# Side-chain substitutions in a minibinder against a Dps family protein

The target was a DNA-binding ferritin-like protein of the Dps family.

Target sequence: MAAKWIETVTGSLEEKKQYREHKARVKALPTQYRTAVEAIERYLMYFGSITKGDVMVTMLDDLGDLFEQAAADGTPVRDIVGADPVEFVETFLANYSEGQWINKERQRLIRAIDGIADAEM

Starting binder sequence: MDVEELKKEGREIARELMKEKGGNFTKAEILNTFFNVEIVVDIFATDSAGDTREEILENARRFLERKLAQ

All structures and binding changes described here were computational predictions, not experimental observations.

## 1. L31A and F35L

Together, L31A and F35L in binder helix 2 were predicted to stabilize the complex. F35 had lain against target E15, K16, G53 and V57, whereas the smaller leucine kept only E15 and K16. Position 31 made no lasting contact with either side chain. The contacts did not explain the gain, and both substitutions were carried forward.

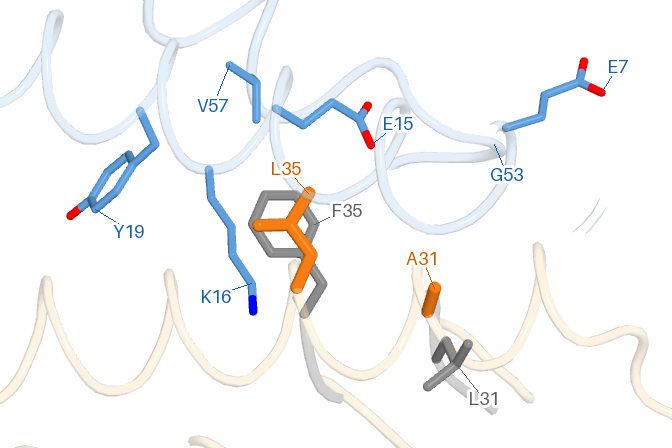
F35L and L31A with target E15, K16, G53 and V57, showing old side chains in gray, new ones in orange and target residues in blue. In every panel, a dashed line is a polar contact in that particular model; the discussion ignores those that don't recur across predictions.

## 2. N36A

Adding N36A in helix 2 gave a better predicted binder, and the substitution was kept. Alanine, like asparagine, rested on target M56. Nearby, binder N32 gained contact with target K52, and binder L35 with target G53 and V57, although binder V40 and R66 lost contacts with target M45. A smaller side chain may have let the helix settle more favorably.

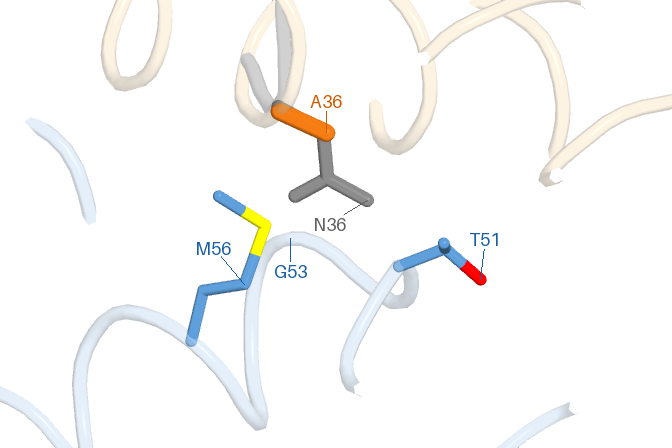
N36A with target T51, G53 and M56, the old binder superimposed on the new pose.

## 3. N32F and L35M

The helix 2 pair N32F and L35M was predicted to be strongly deleterious and was discarded. N32 had hydrogen-bonded to target D54 and the G53 backbone; phenylalanine, unable to do so, lay against target S12 and E15 instead. Methionine lacked leucine's contacts with target S12 and V57. The lost hydrogen bonds were a plausible cause, though neither substitution was tested alone.

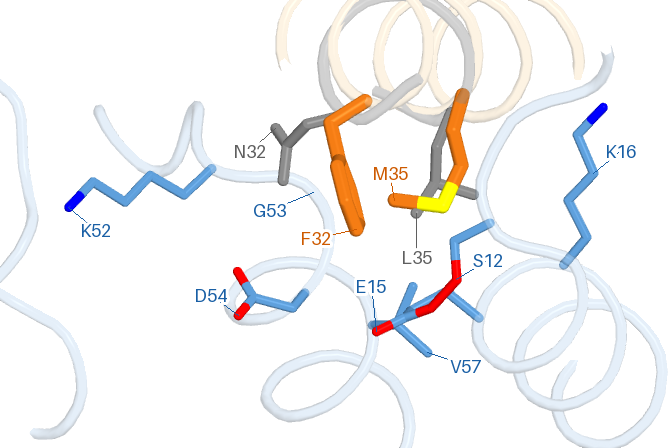
N32F and L35M with target S12, E15, G53, D54 and V57.

## 4. A36S

A36S in helix 2 was predicted to be neutral. Serine preserved the contact with target M56, and binder V40 regained target M45. The site apparently tolerated a hydroxyl on a small side chain. Alanine stayed in the best design so far.

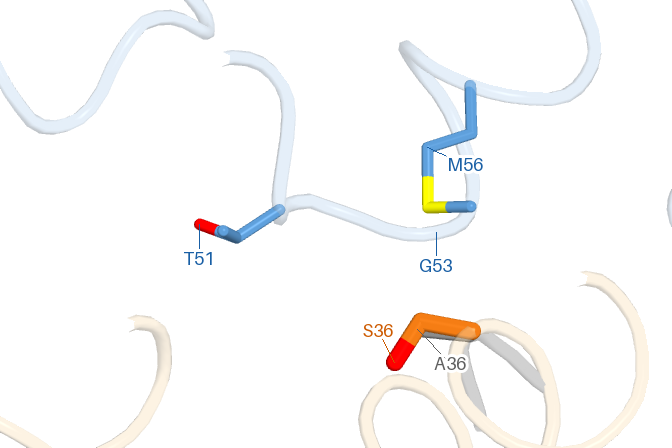
A36S with target T51, G53 and M56.

## 5. E38R and R66V

With E38R in helix 2 and R66V in helix 3, the design was less likely to bind, by the model. E38R replaced a salt bridge to target K16 with a positive charge near target K16 and R20. Valine at 66 still touched target W101 but lost arginine's hydrogen bond to the target Y46 backbone. Either change could have been costly, and neither was kept.

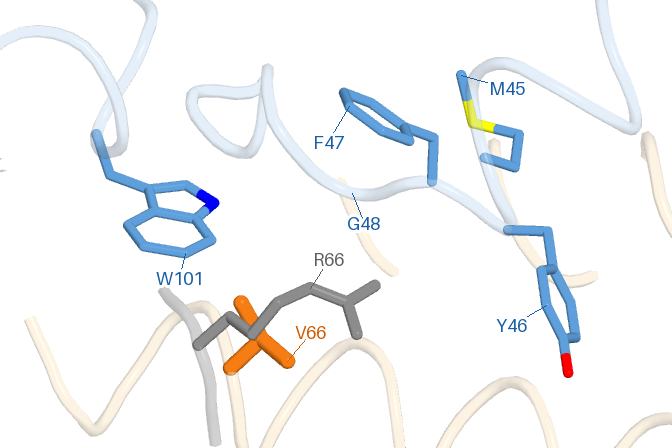
R66V with target Y46, F47, G48 and W101.

## 6. L35H and E38Y

Combining L35H and E38Y in helix 2 produced a much poorer predicted binder, which was set aside. Histidine retained most of leucine's neighbors but was more polar. Tyrosine lay against target Y19, giving up the salt bridge to target K16, and binder A36 lost contact with target M56. As in design 5, removal of the acid may have contributed.

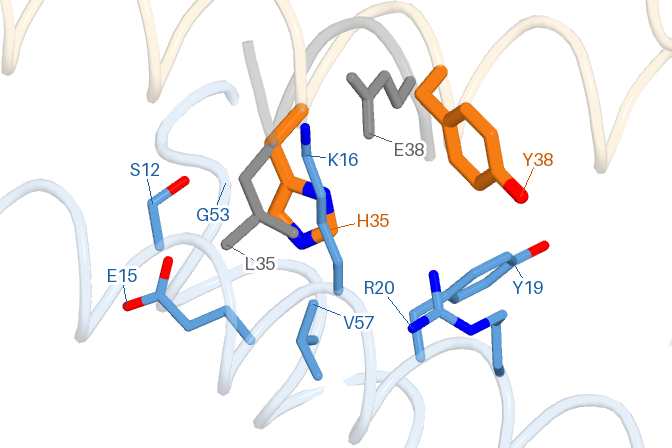
L35H and E38Y with target E15, K16, Y19 and V57.

## 7. F63W and Q70M

F63W in helix 3 and Q70M at the binder's C-terminus were predicted to destabilize the complex. Tryptophan covered target T51 and M56, as phenylalanine had. Methionine touched target T51 and W101 but lacked glutamine's hydrogen bond to T51. That loss or the bulkier ring may have outweighed new contacts elsewhere with target V9 and M45. Both were dropped.

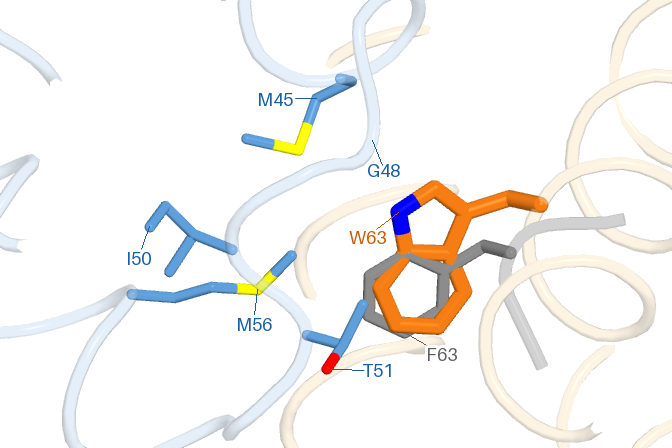
F63W with target M45, T51 and M56.

## 8. F44K and F63L

The model rated the design with F44K in helix 2 and F63L in helix 3 less likely to bind. F44 had spanned target R42, M45 and Y46; lysine kept only M45 and brought a like charge near R42. Leucine at 63 still met target T51 and M56. Lost aromatic packing and repulsion at 44 seemed the likelier explanation, though this was not isolated. Neither substitution was retained.

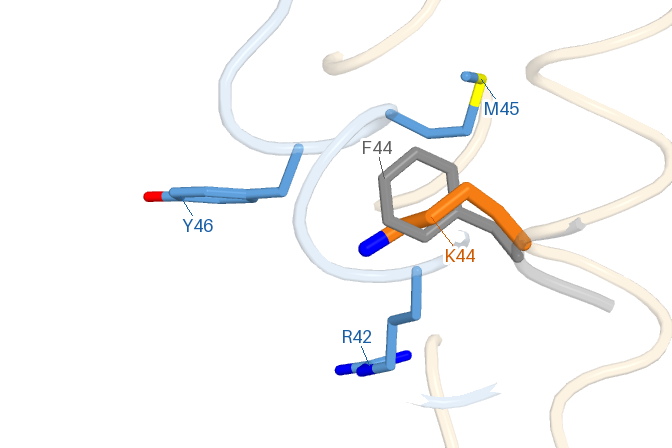
F44K with target R42, M45 and Y46.

## 9. I39Y and K67R

I39Y in helix 2 and K67R in helix 3 were predicted to destabilize the complex greatly and were rejected. I39 had rested on target Y19 and M56. Tyrosine also reached target G53 and V57 and hydrogen-bonded to target E15, while binder N32 exchanged target K52, G53 and D54 for S12. Arginine preserved lysine's contacts with target T51, suggesting that the bulky tyrosine had disturbed the fit of helix 2.

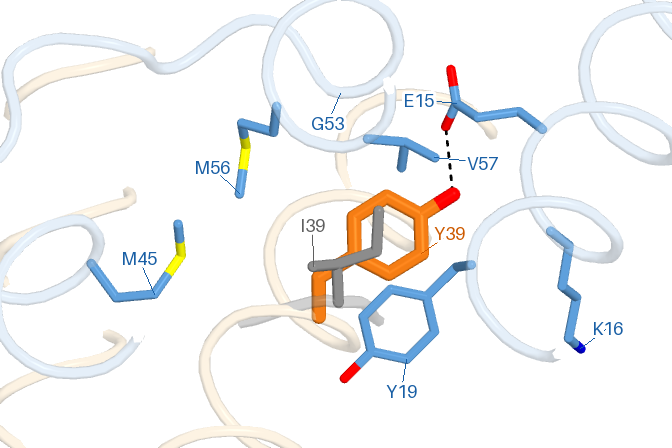
I39Y with target E15, Y19, G53, M56 and V57.

## 10. I30E and A36T

The combination of I30E and A36T in helix 2 was predicted to be neutral and was not adopted. Glutamate lost isoleucine's contact with target W5, while threonine stayed on target M56. Binder N32 lost target K52 and D54 without evident net cost, so those contacts alone probably did not account for designs 3 and 9.

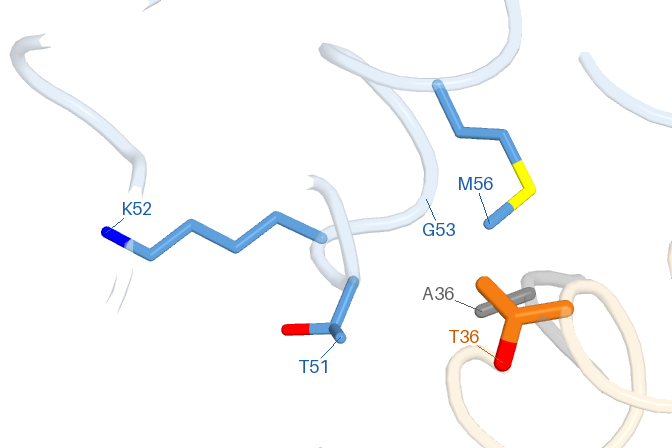
A36T with target T51, K52, G53 and M56.

## 11. K27E and N59H

K27E in helix 2 and N59H in helix 3 were jointly predicted to be beneficial. K27 had leaned on target V9, whereas glutamate only grazed target T8. Histidine settled against target Y46, which asparagine had scarcely reached, and binder T46 gained a hydrogen bond to target K23. Packing between the two rings may have helped, but so might the charge reversal. Both substitutions joined the best design so far.

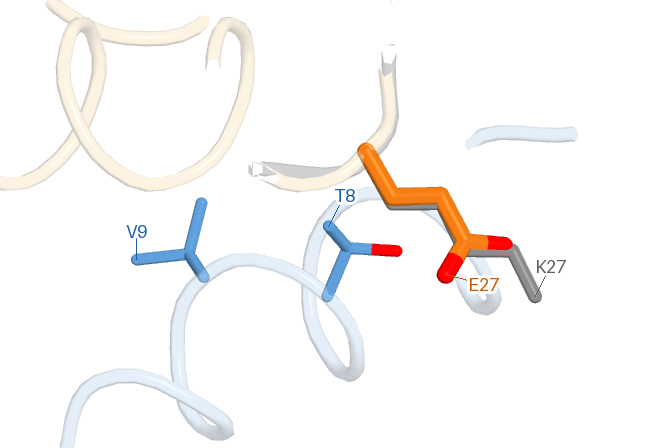
K27E with target T8 and V9.

## 12. V40A

V40A in helix 2 yielded a poorer predicted binder, so valine stayed. Both side chains only brushed target M45 and M56. With alanine, however, binder F44 and D47 lost their interactions with target R42, and binder T46 its bond to target K23. Valine may have helped position the end of the helix.

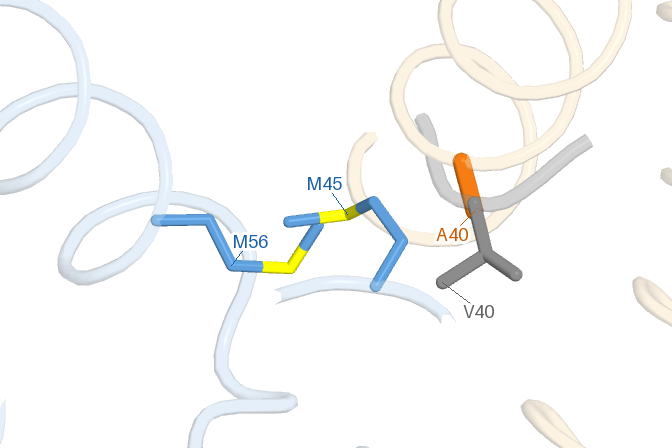
V40A with target M45 and M56.

## 13. F34V and L35E

Introducing F34V and L35E into helix 2 was predicted to be deleterious. Neither residue at 34 engaged the target consistently. L35 had touched target E15 and G53, while glutamate kept only E15, placing one acid beside another. That mismatch was the more likely cause, and the pair was discarded.

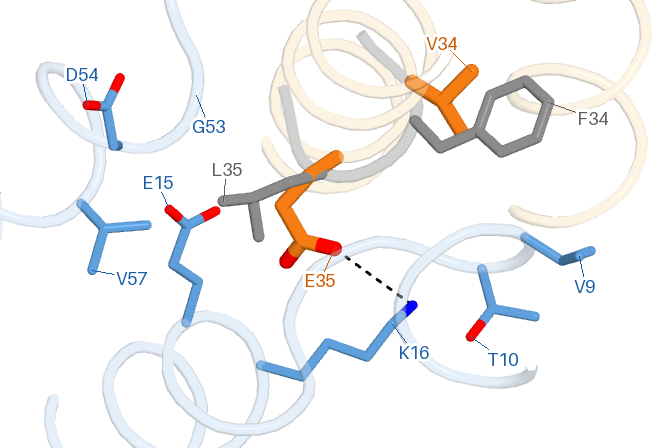
L35E and F34V with target E15, K16, G53 and D54.

## 14. D47S

D47S, in the loop after helix 2, left the design about as likely to bind, by the model. A salt bridge to target R42 became a hydrogen bond, which may have sufficed because binder D51 also paired with that arginine. The substitution was not carried forward.

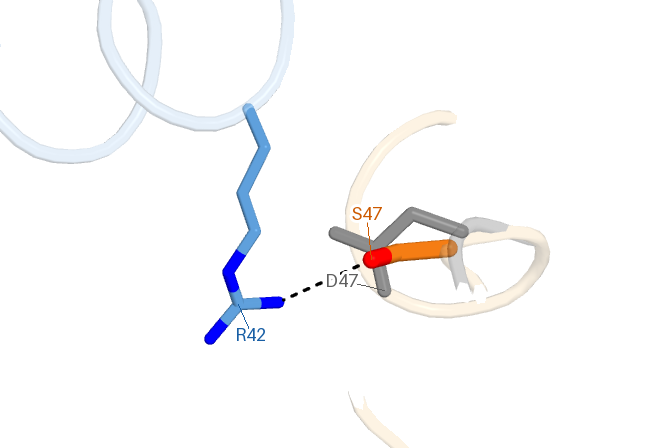
D47S with target R42, the old binder superimposed on the new pose.

## 15. F34D

F34D in helix 2 was predicted neither to stabilize nor to destabilize the complex appreciably. Neither side chain held a lasting contact with the target, which probably explained why so large a chemical change was tolerated. Phenylalanine was retained.

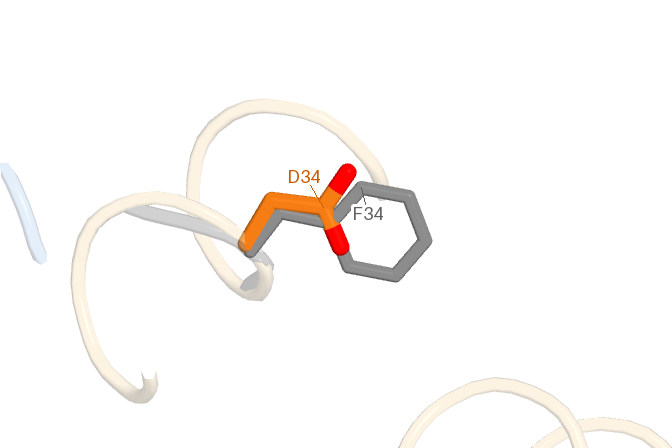
F34D, the old binder superimposed on the new pose, with no target residue near enough to draw.

## 16. H59D

H59D in helix 3 made a poorer predicted binder than the best design so far and was dropped. Aspartate still touched target Y46, but binder A49 lost target R42, and binder R66 lost its hydrogen bond to the target F47 backbone. A short carboxylate presumably suited the tyrosine less well than histidine's ring.

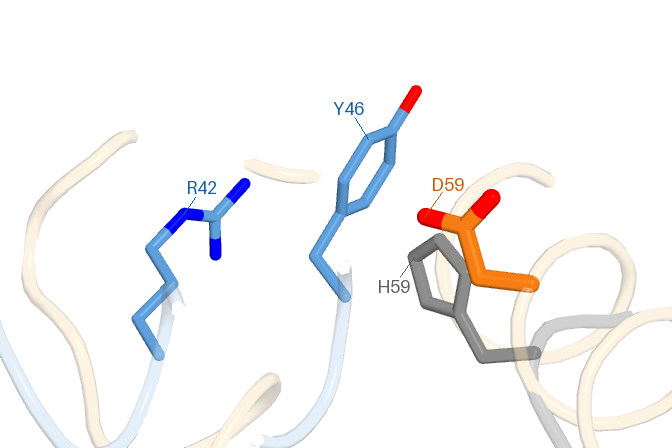
H59D with target R42 and Y46.

## The final design

Design 11 was the best overall. Carrying K27E, L31A, F35L, N36A and N59H, it was a far better predicted binder than the starting design, and its interface was modelled with confidence.

Final binder sequence: MDVEELKKEGREIARELMKEKGGNFTEAEIANTFLAVEIVVDIFATDSAGDTREEILEHARRFLERKLAQ

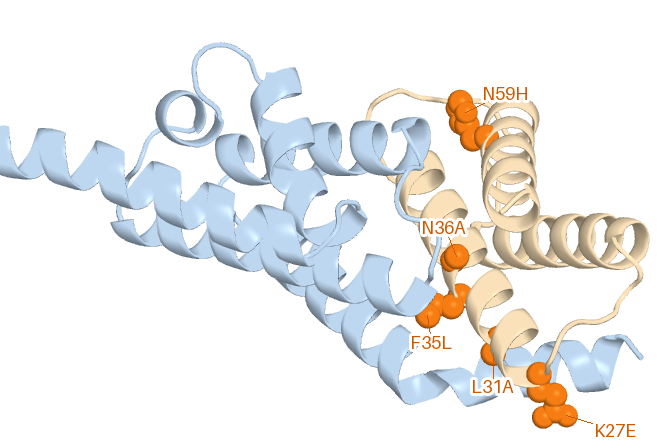
The whole final complex, with the target in pale blue, the binder in pale orange and side chains that differ from the start as orange spheres.

## What the predictions favored

The favored interface had a nonpolar center on helix 2: binder I39 against target Y19 and M56, binder I43 against target M45 and L60, and binder F44 across target R42, M45 and Y46. Around these, the predictions favored leucine at binder position 35, a small residue at 36 and valine over alanine at 40. On helix 3, binder H59 presented a ring to target Y46, and binder F63 one to target T51 and M56.

Binder acids met the target's basic residues, with E38 facing target K16, D42 facing target K23, and D47 and D51 facing target R42, although serine sufficed at 47. Binder N32, R66, K67 and Q70 supplied hydrogen bonds to the target stretch from F47 to D54. Binder position 34 tolerated change, while D42, I43 and D51 were never varied.

The predictions argued against positive charge at binder positions 38 and 44, an acid at 35 or 59, large aromatics at 32 or 39, and nonpolar replacements at 66 or 70. Except at 59, these warnings rested on paired substitutions, so the blame assigned to each position remained an inference.